# Designing a minibinder against an ascorbate-specific EIIA protein

A histidine sits in a loop of the target, next to a pair of alanines and near aromatic and aliphatic side chains. Its ring can both form hydrogen bonds and pack against other groups. The protein that carries it is the ascorbate-specific PTS system EIIA component from Mycoplasmatota, and our binder is a helical miniprotein of 65 residues.

Target sequence: MSKLFNEEMLEFNSIKDWKECVNRGVELLVNKKYATKELADAIFKSTEQFGAYYVLEHGLALLHAAPGPYSLKNGASVMVLDDFVQFNNQEDKYAKVIITLCAVDSHSHLDILQEFAHYFTNEEFKKELYQAKNINEVKTLIQKFK

Starting binder: MLSEKEKELLRKAVESEPEEVKKEFEKLLKMGEEPGDFTNVFVLLYKRAGKNPKIREALDEIKSQ

Co-folded model of the target and the binder:
């Protein structure tokens, strides 16, 4: 079973605002009791201090904050957006795929990061994922590149 | 949190990497210190681990703690 792509916390949507992206990504985790809503506050606070450090490359965000009481279980939610969203009004910080990482400590989530690297160093996976038009296409791609 | 032992383990593992990778590693390591959040360090290292068994071994050792 994928540690990164939990189908209960995977969606395709059309959110256009980066703060809504953060809130919704965290909400998926909260709804499944992986996190509390304070994870979003931690991400916003870190954004104020460090900018959108979690936008790793054009199109790809891995939202995260330091471990804290707001993380109850290791896991991730994943949103694929229908278009790119600019984060924090920063010129080079755009994402279409938003992964929200929930980690209970600094080491126990490394399996999720290993799976993340498997998928997101694959250029063909990223190309096809950015072109996906609905959740079923996303699910098909996840299985195709497993 | 990365201990000084863990940081040294990772520094040794990346010694054979290209200069641009080593520079990025040190930049990300420094950025993680204040918040105590080294997620971006591990993202870089897992991207390299497929081609660098010393990095994979270091990551496995850290993970086992």
């Amino acid at each position: 079973m994928s540690k990164l792509f939990n189908e209960e916390m995977l969606e395709f949507n059309s959110i256009k605002d980066w703060k809504e992206c953060v809130n919704r990504g965290v909400e998926l985790l909260v709804n499944k009791k992986y996190a509390t809503k304070e994870l979003a506050d931690a991400i916003f606070k870190s954004t104020e201090q460090f900018g959108a450090y979690y936008v790793l490359e054009h199109g790809l965000a891995l939202l995260h904050a330091a471990p804290g009481p707001y993380s109850l279980k290791n896991g991730a939610s994943v949103m694929v957006l229908d278009d790119f969203v600019q984060f924090n009004n920063q010129e080079d910080k755009y994402a279409k795929v938003i992964i929200t990482l929930c980690a209970v400590d600094s080491h126990s989530h490394l399996d999720i990061l290993q799976e993340f690297a498997h998928y997101f160093t694959n250029e063909e996976f990223k190309k096809e994922l950015y072109q996906a038009k609905n959740i079923n296409e996303v699910k098909t791609l996840i299985q195709k590149f497993k | 949190m990365l201990s000084e032992k863990e940081k040294e383990l990772l520094r040794k593992a990346v010694e054979s990497e290209p200069e641009e990778v080593k520079k990025e590693f040190e930049k990300l390591l420094k950025m993680g210190e204040e918040p105590g959040d080294f997620t971006n360090v591990f993202v870089l290292l897992y991207k390299r681990a497929g081609k660098n068994p010393k990095i994979r071994e270091a990551l496995d050792e850290i993970k086992s703690q």

All structures and outcomes here come from computation, and no affinity has been measured.

The histidine is the target's His64. In the starting model, binder residues Asp37, Thr39 and Asn40 gather around it. The binder's third helix runs along the target's Leu110, Leu113 and Phe116, its second helix reaches Phe50, and its two ends lie near Ser106, His107 and Asp111. Each variant mutates the best design so far and is compared with it.

## Glycine 36 to isoleucine, asparagine 40 to serine

The binder's Gly36, in a loop, only brushes target Ala66 and Pro67. Asn40, in helix 3, hydrogen-bonds to target His64 and the backbone of Tyr53. With both mutations, the binder is predicted to hold the target far more loosely.

Ile36 settles against target Phe50 and Tyr53, but Ser40 loses the asparagine's hydrogen bonds, and binder Asp37 loses its bond to the Ala66 backbone. Serine is probably too short to bridge the gap, although either mutation could be responsible. We keep the starting design.

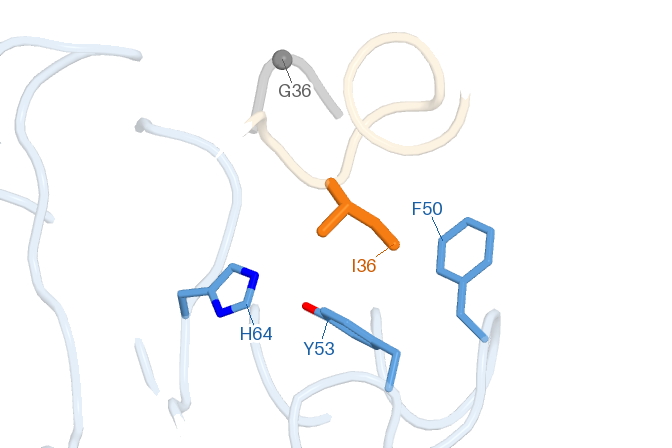
Glycine 36 to isoleucine near target Phe50, Tyr53 and His64, with the old binder laid onto the new pose (old residue gray, new side chain orange, target residues blue). In every panel, a dashed line is a polar contact in that particular model; some don't hold up in repeat predictions, and the text doesn't count them.

## Aspartate 37 to glutamate, valine 43 to isoleucine

The binder's loop residue Asp37 hydrogen-bonds to target His64 and the Ala66 backbone, and lies against Ala65 and Ala66. Val43, in helix 3, touches target Phe116. This variant is expected to show much weaker binding.

Glu37 still bonds to His64 but loses the backbone bond, while Ile43 adds contacts with target Leu56 and Leu62. A longer side chain may misplace the carboxylate, or isoleucine may crowd its neighbors. Neither mutation is kept.

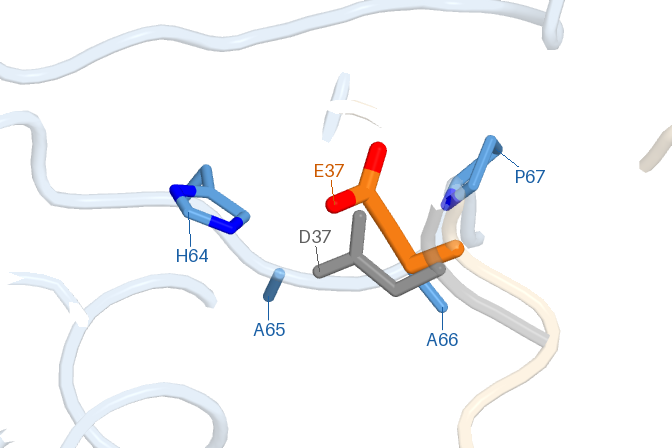
Aspartate 37 to glutamate beside target His64, Ala65, Ala66 and Pro67.

## Methionine 1 to glycine

Met1, at the binder's amino terminus, makes a backbone hydrogen bond to target Ser106. Introducing glycine improves the predicted affinity.

Gly1 makes the same bond, so the contacts do not explain the gain. This variant becomes the best design so far.

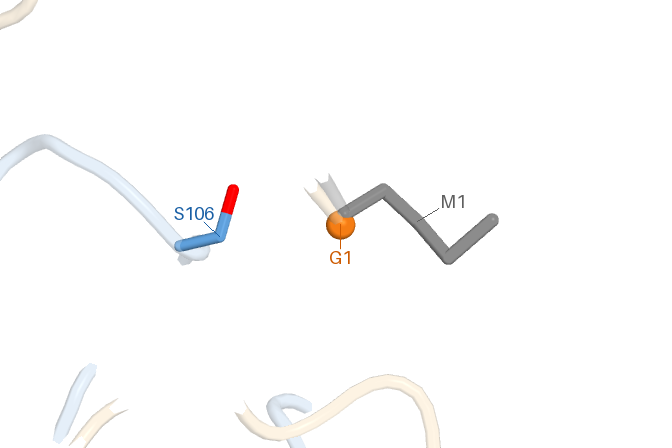
Methionine 1 to glycine next to target Ser106.

## Leucine 2 to methionine, lysine 47 to methionine

The binder's Leu2 grazes target His107, and Lys47, in helix 3, rests against target Thr121. Together, the mutations make the design bind better in the model.

Met2 has no lasting contact with the target, whereas Met47 reaches Ala117 as well as Thr121. An uncharged, flexible chain plausibly suits this largely nonpolar patch, though its effect is not isolated. Both mutations are carried forward.

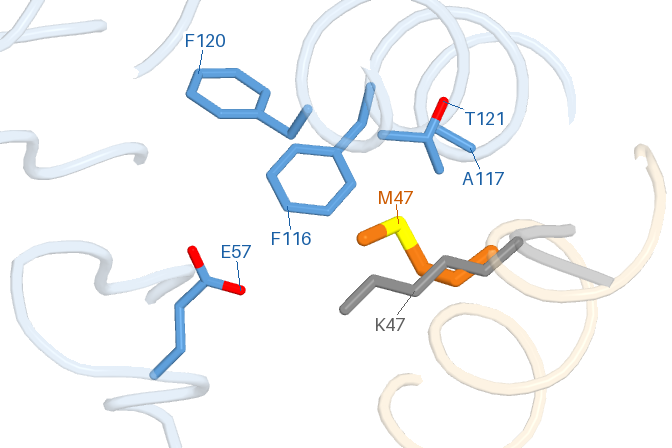
Lysine 47 to methionine among target Phe116, Ala117, Phe120 and Thr121.

## Aspartate 37 to serine

The binder's Asp37 bonds to both target His64 and the Ala66 backbone. With serine here, the design is expected to bind far more loosely.

Ser37 touches Ala66 but makes neither hydrogen bond. This single mutation shows that the position matters, probably because aspartate has the reach and the oxygens to engage ring and backbone together. Asp37 stays.

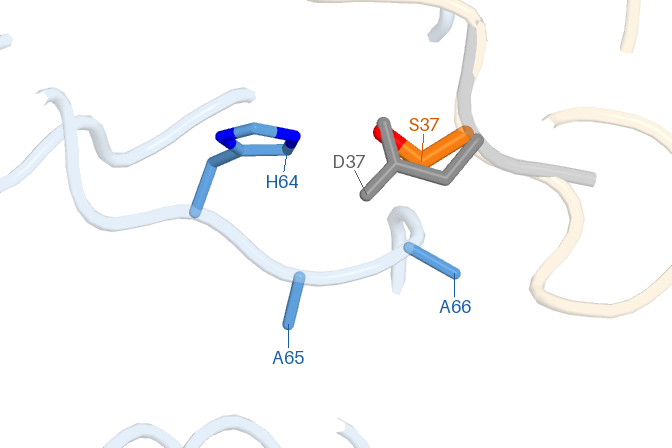
Aspartate 37 to serine facing target His64, Ala65 and Ala66.

## Proline 35 to methionine, arginine 56 to glutamine

Pro35, in binder helix 2, leans on target Phe50, while Arg56, in helix 4, makes no persistent contact. The variant is predicted to bind more strongly than the best design so far.

Met35 touches both Phe50 and Tyr53, and Gln56 just skims target Gln114. Nearby, binder Glu34 now meets Phe50, and Asp37 adds a bond to the target's Ala65 backbone. Methionine fitting against the aromatic rings is a likely contributor, but the mutations arrive together. We keep both.

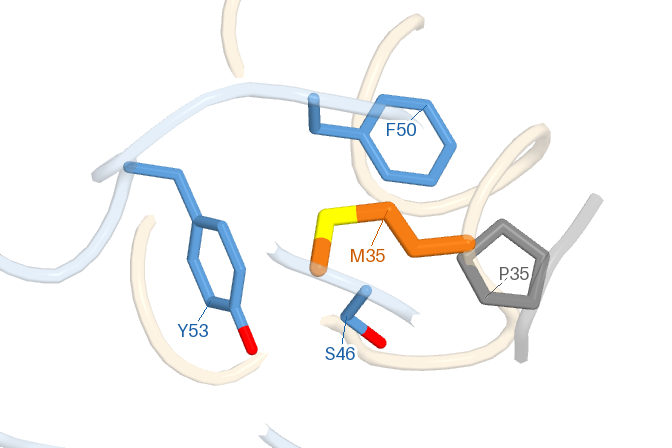
Proline 35 to methionine beside target Ser46, Phe50 and Tyr53.

## Phenylalanine 42 to tyrosine

Phe42, in binder helix 3, lies against target Leu110. Tyrosine leaves the computed affinity about the same.

The ring keeps that contact, and the added hydroxyl finds no evident partner. Phe42 is retained.

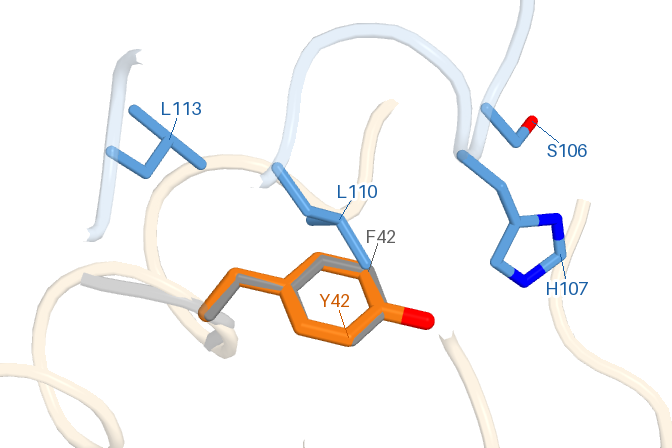
Phenylalanine 42 to tyrosine near target His107, Leu110 and Leu113.

## Methionine 31 to valine

Met31, in binder helix 2, makes only glancing contact with target Tyr53. Valine makes no appreciable difference to predicted binding.

Val31 brushes target Phe50 instead, suggesting a position too peripheral to contribute much. Met31 stays.

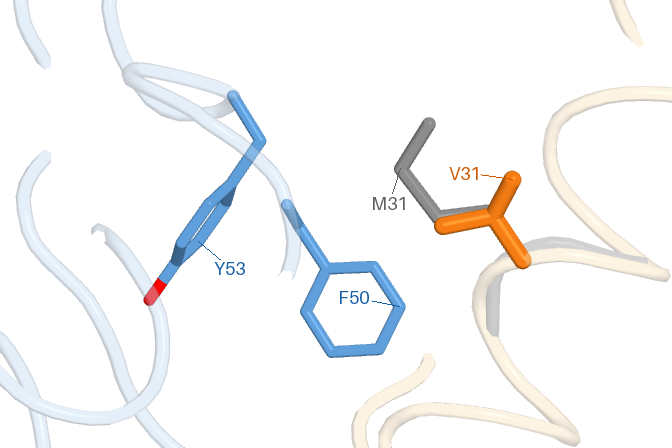
Methionine 31 to valine near target Phe50 and Tyr53.

## Glutamate 34 to tyrosine

Glu34, also in binder helix 2, rests on target Phe50. The tyrosine version is modelled to bind much like the best design so far.

Tyr34 touches the same residue, so an aromatic partner for Phe50 apparently adds little from here. We keep Glu34.

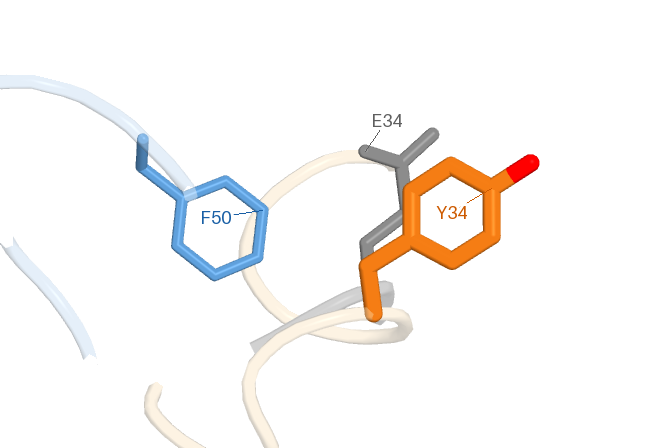
Glutamate 34 to tyrosine against target Phe50.

## Methionine 35 to glutamate

The binder's Met35 spans target Phe50 and Tyr53. The glutamate variant is predicted to show weaker binding.

Glu35 keeps Phe50 but loses Tyr53, and binder Glu34 comes away from Phe50. A carboxylate is probably a poor substitute for a nonpolar chain against these rings, which supports a role for methionine in the earlier gain. Met35 stays.

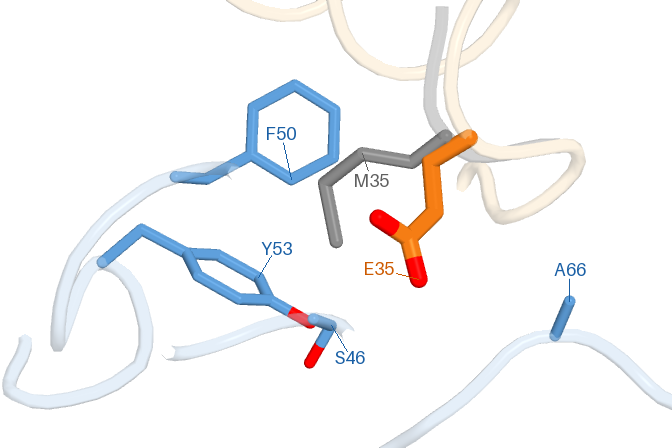
Methionine 35 to glutamate near target Ser46, Phe50, Tyr53 and Ala66.

## Valine 43 to phenylalanine, methionine 47 to asparagine

The binder's Val43 now sits in light contact with target Leu56, Leu62, Leu113 and Phe116. Met47 covers target Ala117, Phe120 and Thr121. Introducing both mutations severely compromises the predicted affinity.

Phe43 presses against Leu56 and Phe116, while Asn47 retains only Thr121. The ring may be too bulky, the asparagine too short and polar, or both. The pair is discarded.

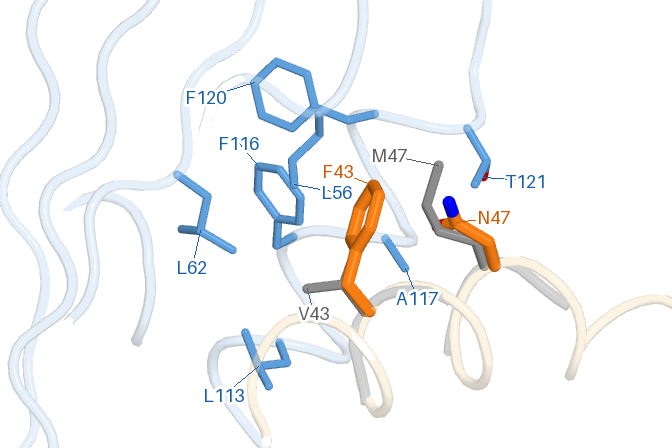
Valine 43 to phenylalanine and methionine 47 to asparagine, with target Leu56, Phe116, Ala117, Phe120 and Thr121.

## Tyrosine 46 to tryptophan, methionine 47 to glutamine

Tyr46, in binder helix 3, lies across target Leu110, Leu113 and Gln114, next to Met47 on its nonpolar patch. These mutations make the design bind worse in the model.

Trp46 trades packing against Leu110 for a hydrogen bond to its backbone. Gln47, like asparagine, loses target Ala117 and Phe120. That repeated loss suggests a preference for a nonpolar chain at 47, although tryptophan may share the blame. Neither is kept.

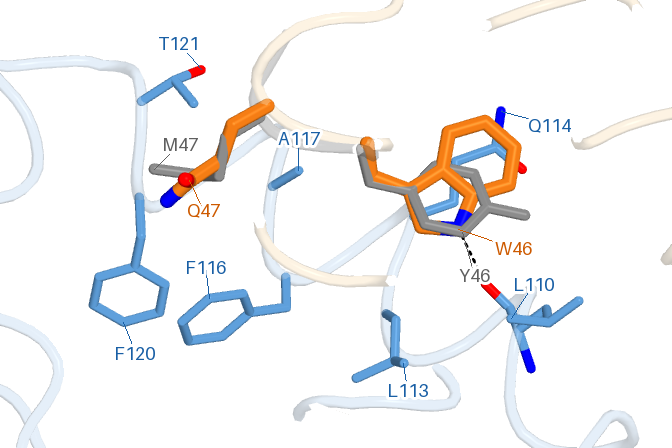
Tyrosine 46 to tryptophan and methionine 47 to glutamine along target Leu110, Leu113, Gln114, Ala117, Phe120 and Thr121.

## Tyrosine 46 to phenylalanine

This time the binder's Tyr46, which contacts target Leu110, Leu113 and Gln114, changes alone. With phenylalanine, the design is expected to bind about as tightly as before.

Phe46 preserves those contacts, so the ring seems to matter more than the hydroxyl. Tyr46 remains.

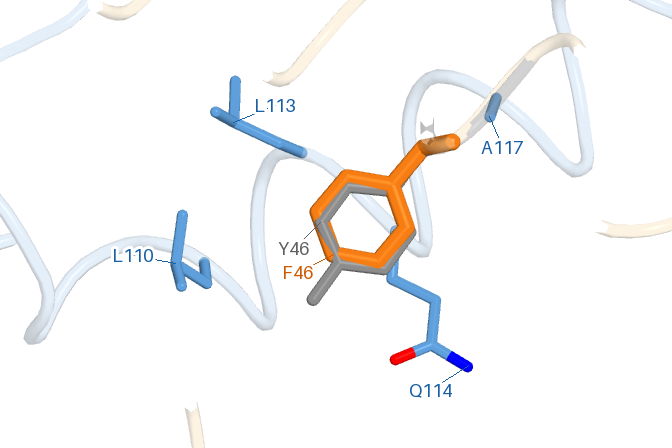
Tyrosine 46 to phenylalanine against target Leu110, Leu113, Gln114 and Ala117.

## Glycine 36 to asparagine, glutamine 56 to arginine

The binder's Gly36 skims target Ala66 and Pro67, and Gln56 skims target Gln114. This variant is expected to bind on par with the best design so far.

Both replacements make the same slight contacts. Restoring arginine without evident cost hints that position 56 contributed little earlier. Neither mutation is adopted.

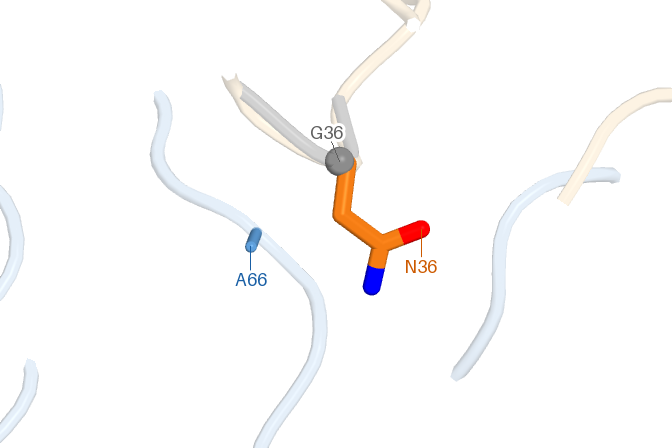
Glycine 36 to asparagine near target Ala66.

## Methionine 31 to aspartate, asparagine 40 to phenylalanine

The binder's Met31 grazes target Tyr53, while Asn40 bonds to that residue's backbone and to His64. Introducing the pair lowers the computed affinity.

Asp31 makes no stable contact. Phe40 nestles among target Tyr53, Tyr54, Leu56, Leu62 and His64, but it cannot make asparagine's hydrogen bonds, and binder Asp37 loses its bonds to the Ala65 and Ala66 backbone. Extra packing probably fails to repay the damaged polar network, though Asp31 may contribute too. Both are dropped.

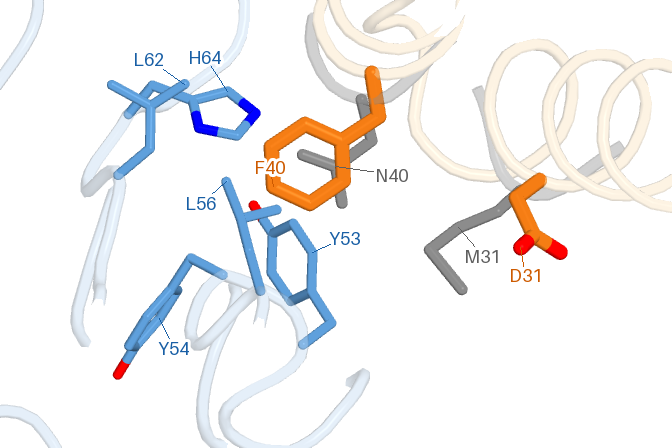
Methionine 31 to aspartate and asparagine 40 to phenylalanine, with target Tyr53, Tyr54, Leu56, Leu62 and His64.

## Isoleucine 62 to tyrosine

Ile62, in binder helix 4, sits against target His107. Tyrosine leaves predicted binding essentially unchanged.

Tyr62 adds target Leu110, but binder Glu6 loses His107 and Gly1 loses its bond to Ser106. Gains and losses may cancel. Ile62 stays.

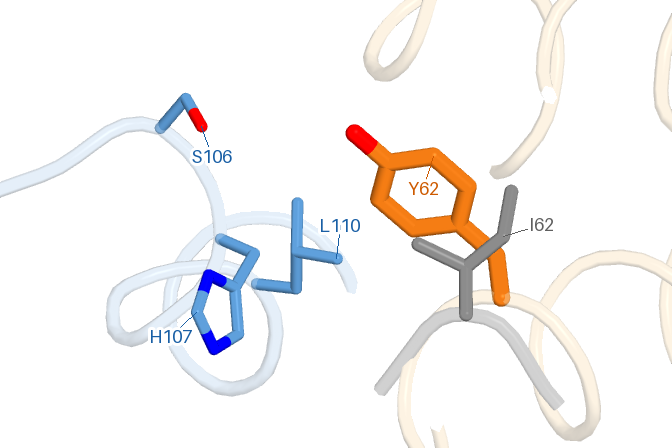
Isoleucine 62 to tyrosine beside target Ser106, His107 and Leu110.

## Glycine 36 to alanine, isoleucine 62 to valine

The binder's Gly36 lies at the fringe of target Ala66 and Pro67, and Ile62 contacts target His107. With both mutations, the design is modelled to bind about as well as before.

Ala36 remains at the fringe, and Val62 only brushes His107 and Leu110. Close packing at 62 therefore seems dispensable. The pair is not carried forward.

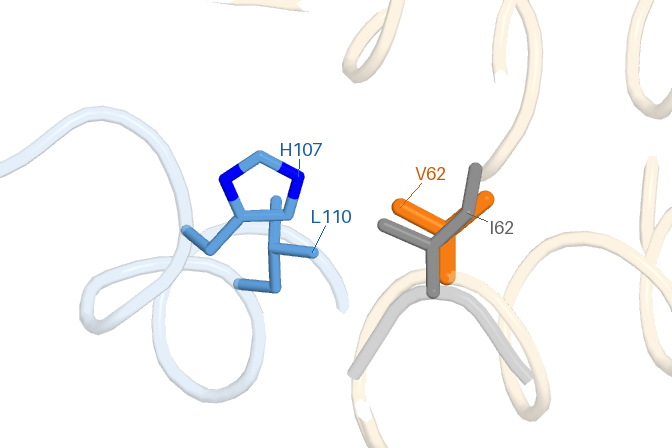
Isoleucine 62 to valine near target His107 and Leu110.

## Glycine 36 to leucine

Now the binder's Gly36, still in faint contact with target Ala66 and Pro67, changes alone. The leucine variant is predicted to show comparable binding.

Leu36 gains no firmer contact. Since bulk is tolerated here, the loss with Ile36 and Ser40 more likely came from the serine, although isoleucine's branching near the backbone could carry its own cost. Gly36 stays.

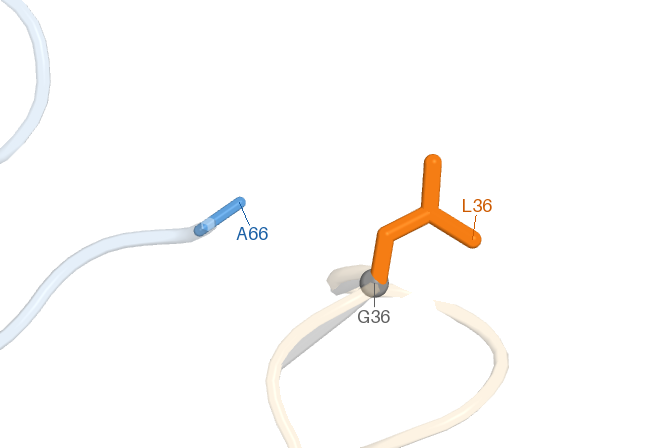
Glycine 36 to leucine near target Ala66.

## Glutamate 34 to asparagine

The binder's Glu34 lies against target Phe50. Introducing asparagine conserves the predicted affinity.

Asn34 keeps the contact, as tyrosine did, so this position appears indifferent to the chemistries tried. Glu34 is retained.

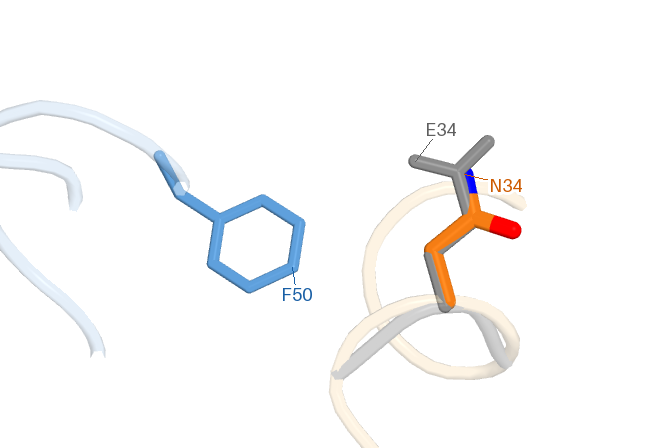
Glutamate 34 to asparagine against target Phe50.

## The final design

The best design overall carries methionine 1 to glycine, leucine 2 to methionine, proline 35 to methionine, lysine 47 to methionine and arginine 56 to glutamine. It is predicted to bind far better than the starting design, and its interface is modelled with confidence.

Final binder: GMSEKEKELLRKAVESEPEEVKKEFEKLLKMGEEMGDFTNVFVLLYMRAGKNPKIQEALDEIKSQ

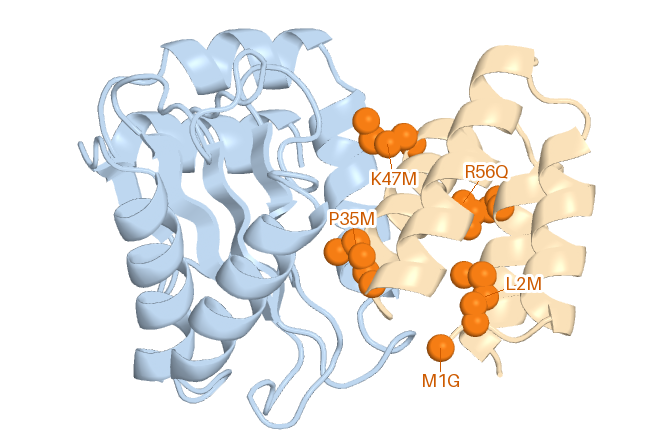
The final complex, with the target pale blue, the binder pale orange and the side chains that differ from the start as orange spheres.

## What this target wants from a binder

The predictions favor a precise polar center around target His64. Binder Asp37 bonds to that ring and to the Ala65 and Ala66 backbone, Asn40 links the ring to the Tyr53 backbone, and Thr39 lies against it while bonding to target His109. Every variant that replaces Asp37 or Asn40 fares worse, even when it adds contacts, though only serine at 37 is tested alone.

Around this center, the predictions favor nonpolar side chains. Methionine suits binder position 35, against target Phe50 and Tyr53, and probably 47, against Ala117, Phe120 and Thr121. Phenylalanine and tyrosine serve equally at 42 and 46, along the target's Leu110 helix. At the edge, the final model retains Gly1's backbone bond to target Ser106, Glu6's bond to His107 and Lys63's salt bridge with Asp111. Binder positions 31, 34, 36 and 62 accept several substitutions without benefit.

The predictions argue against shortening Asp37 to serine or placing glutamate at 35. On the weaker evidence of paired mutations, they also discourage lengthening Asp37, replacing Asn40, enlarging Val43 and putting a polar amide at 47.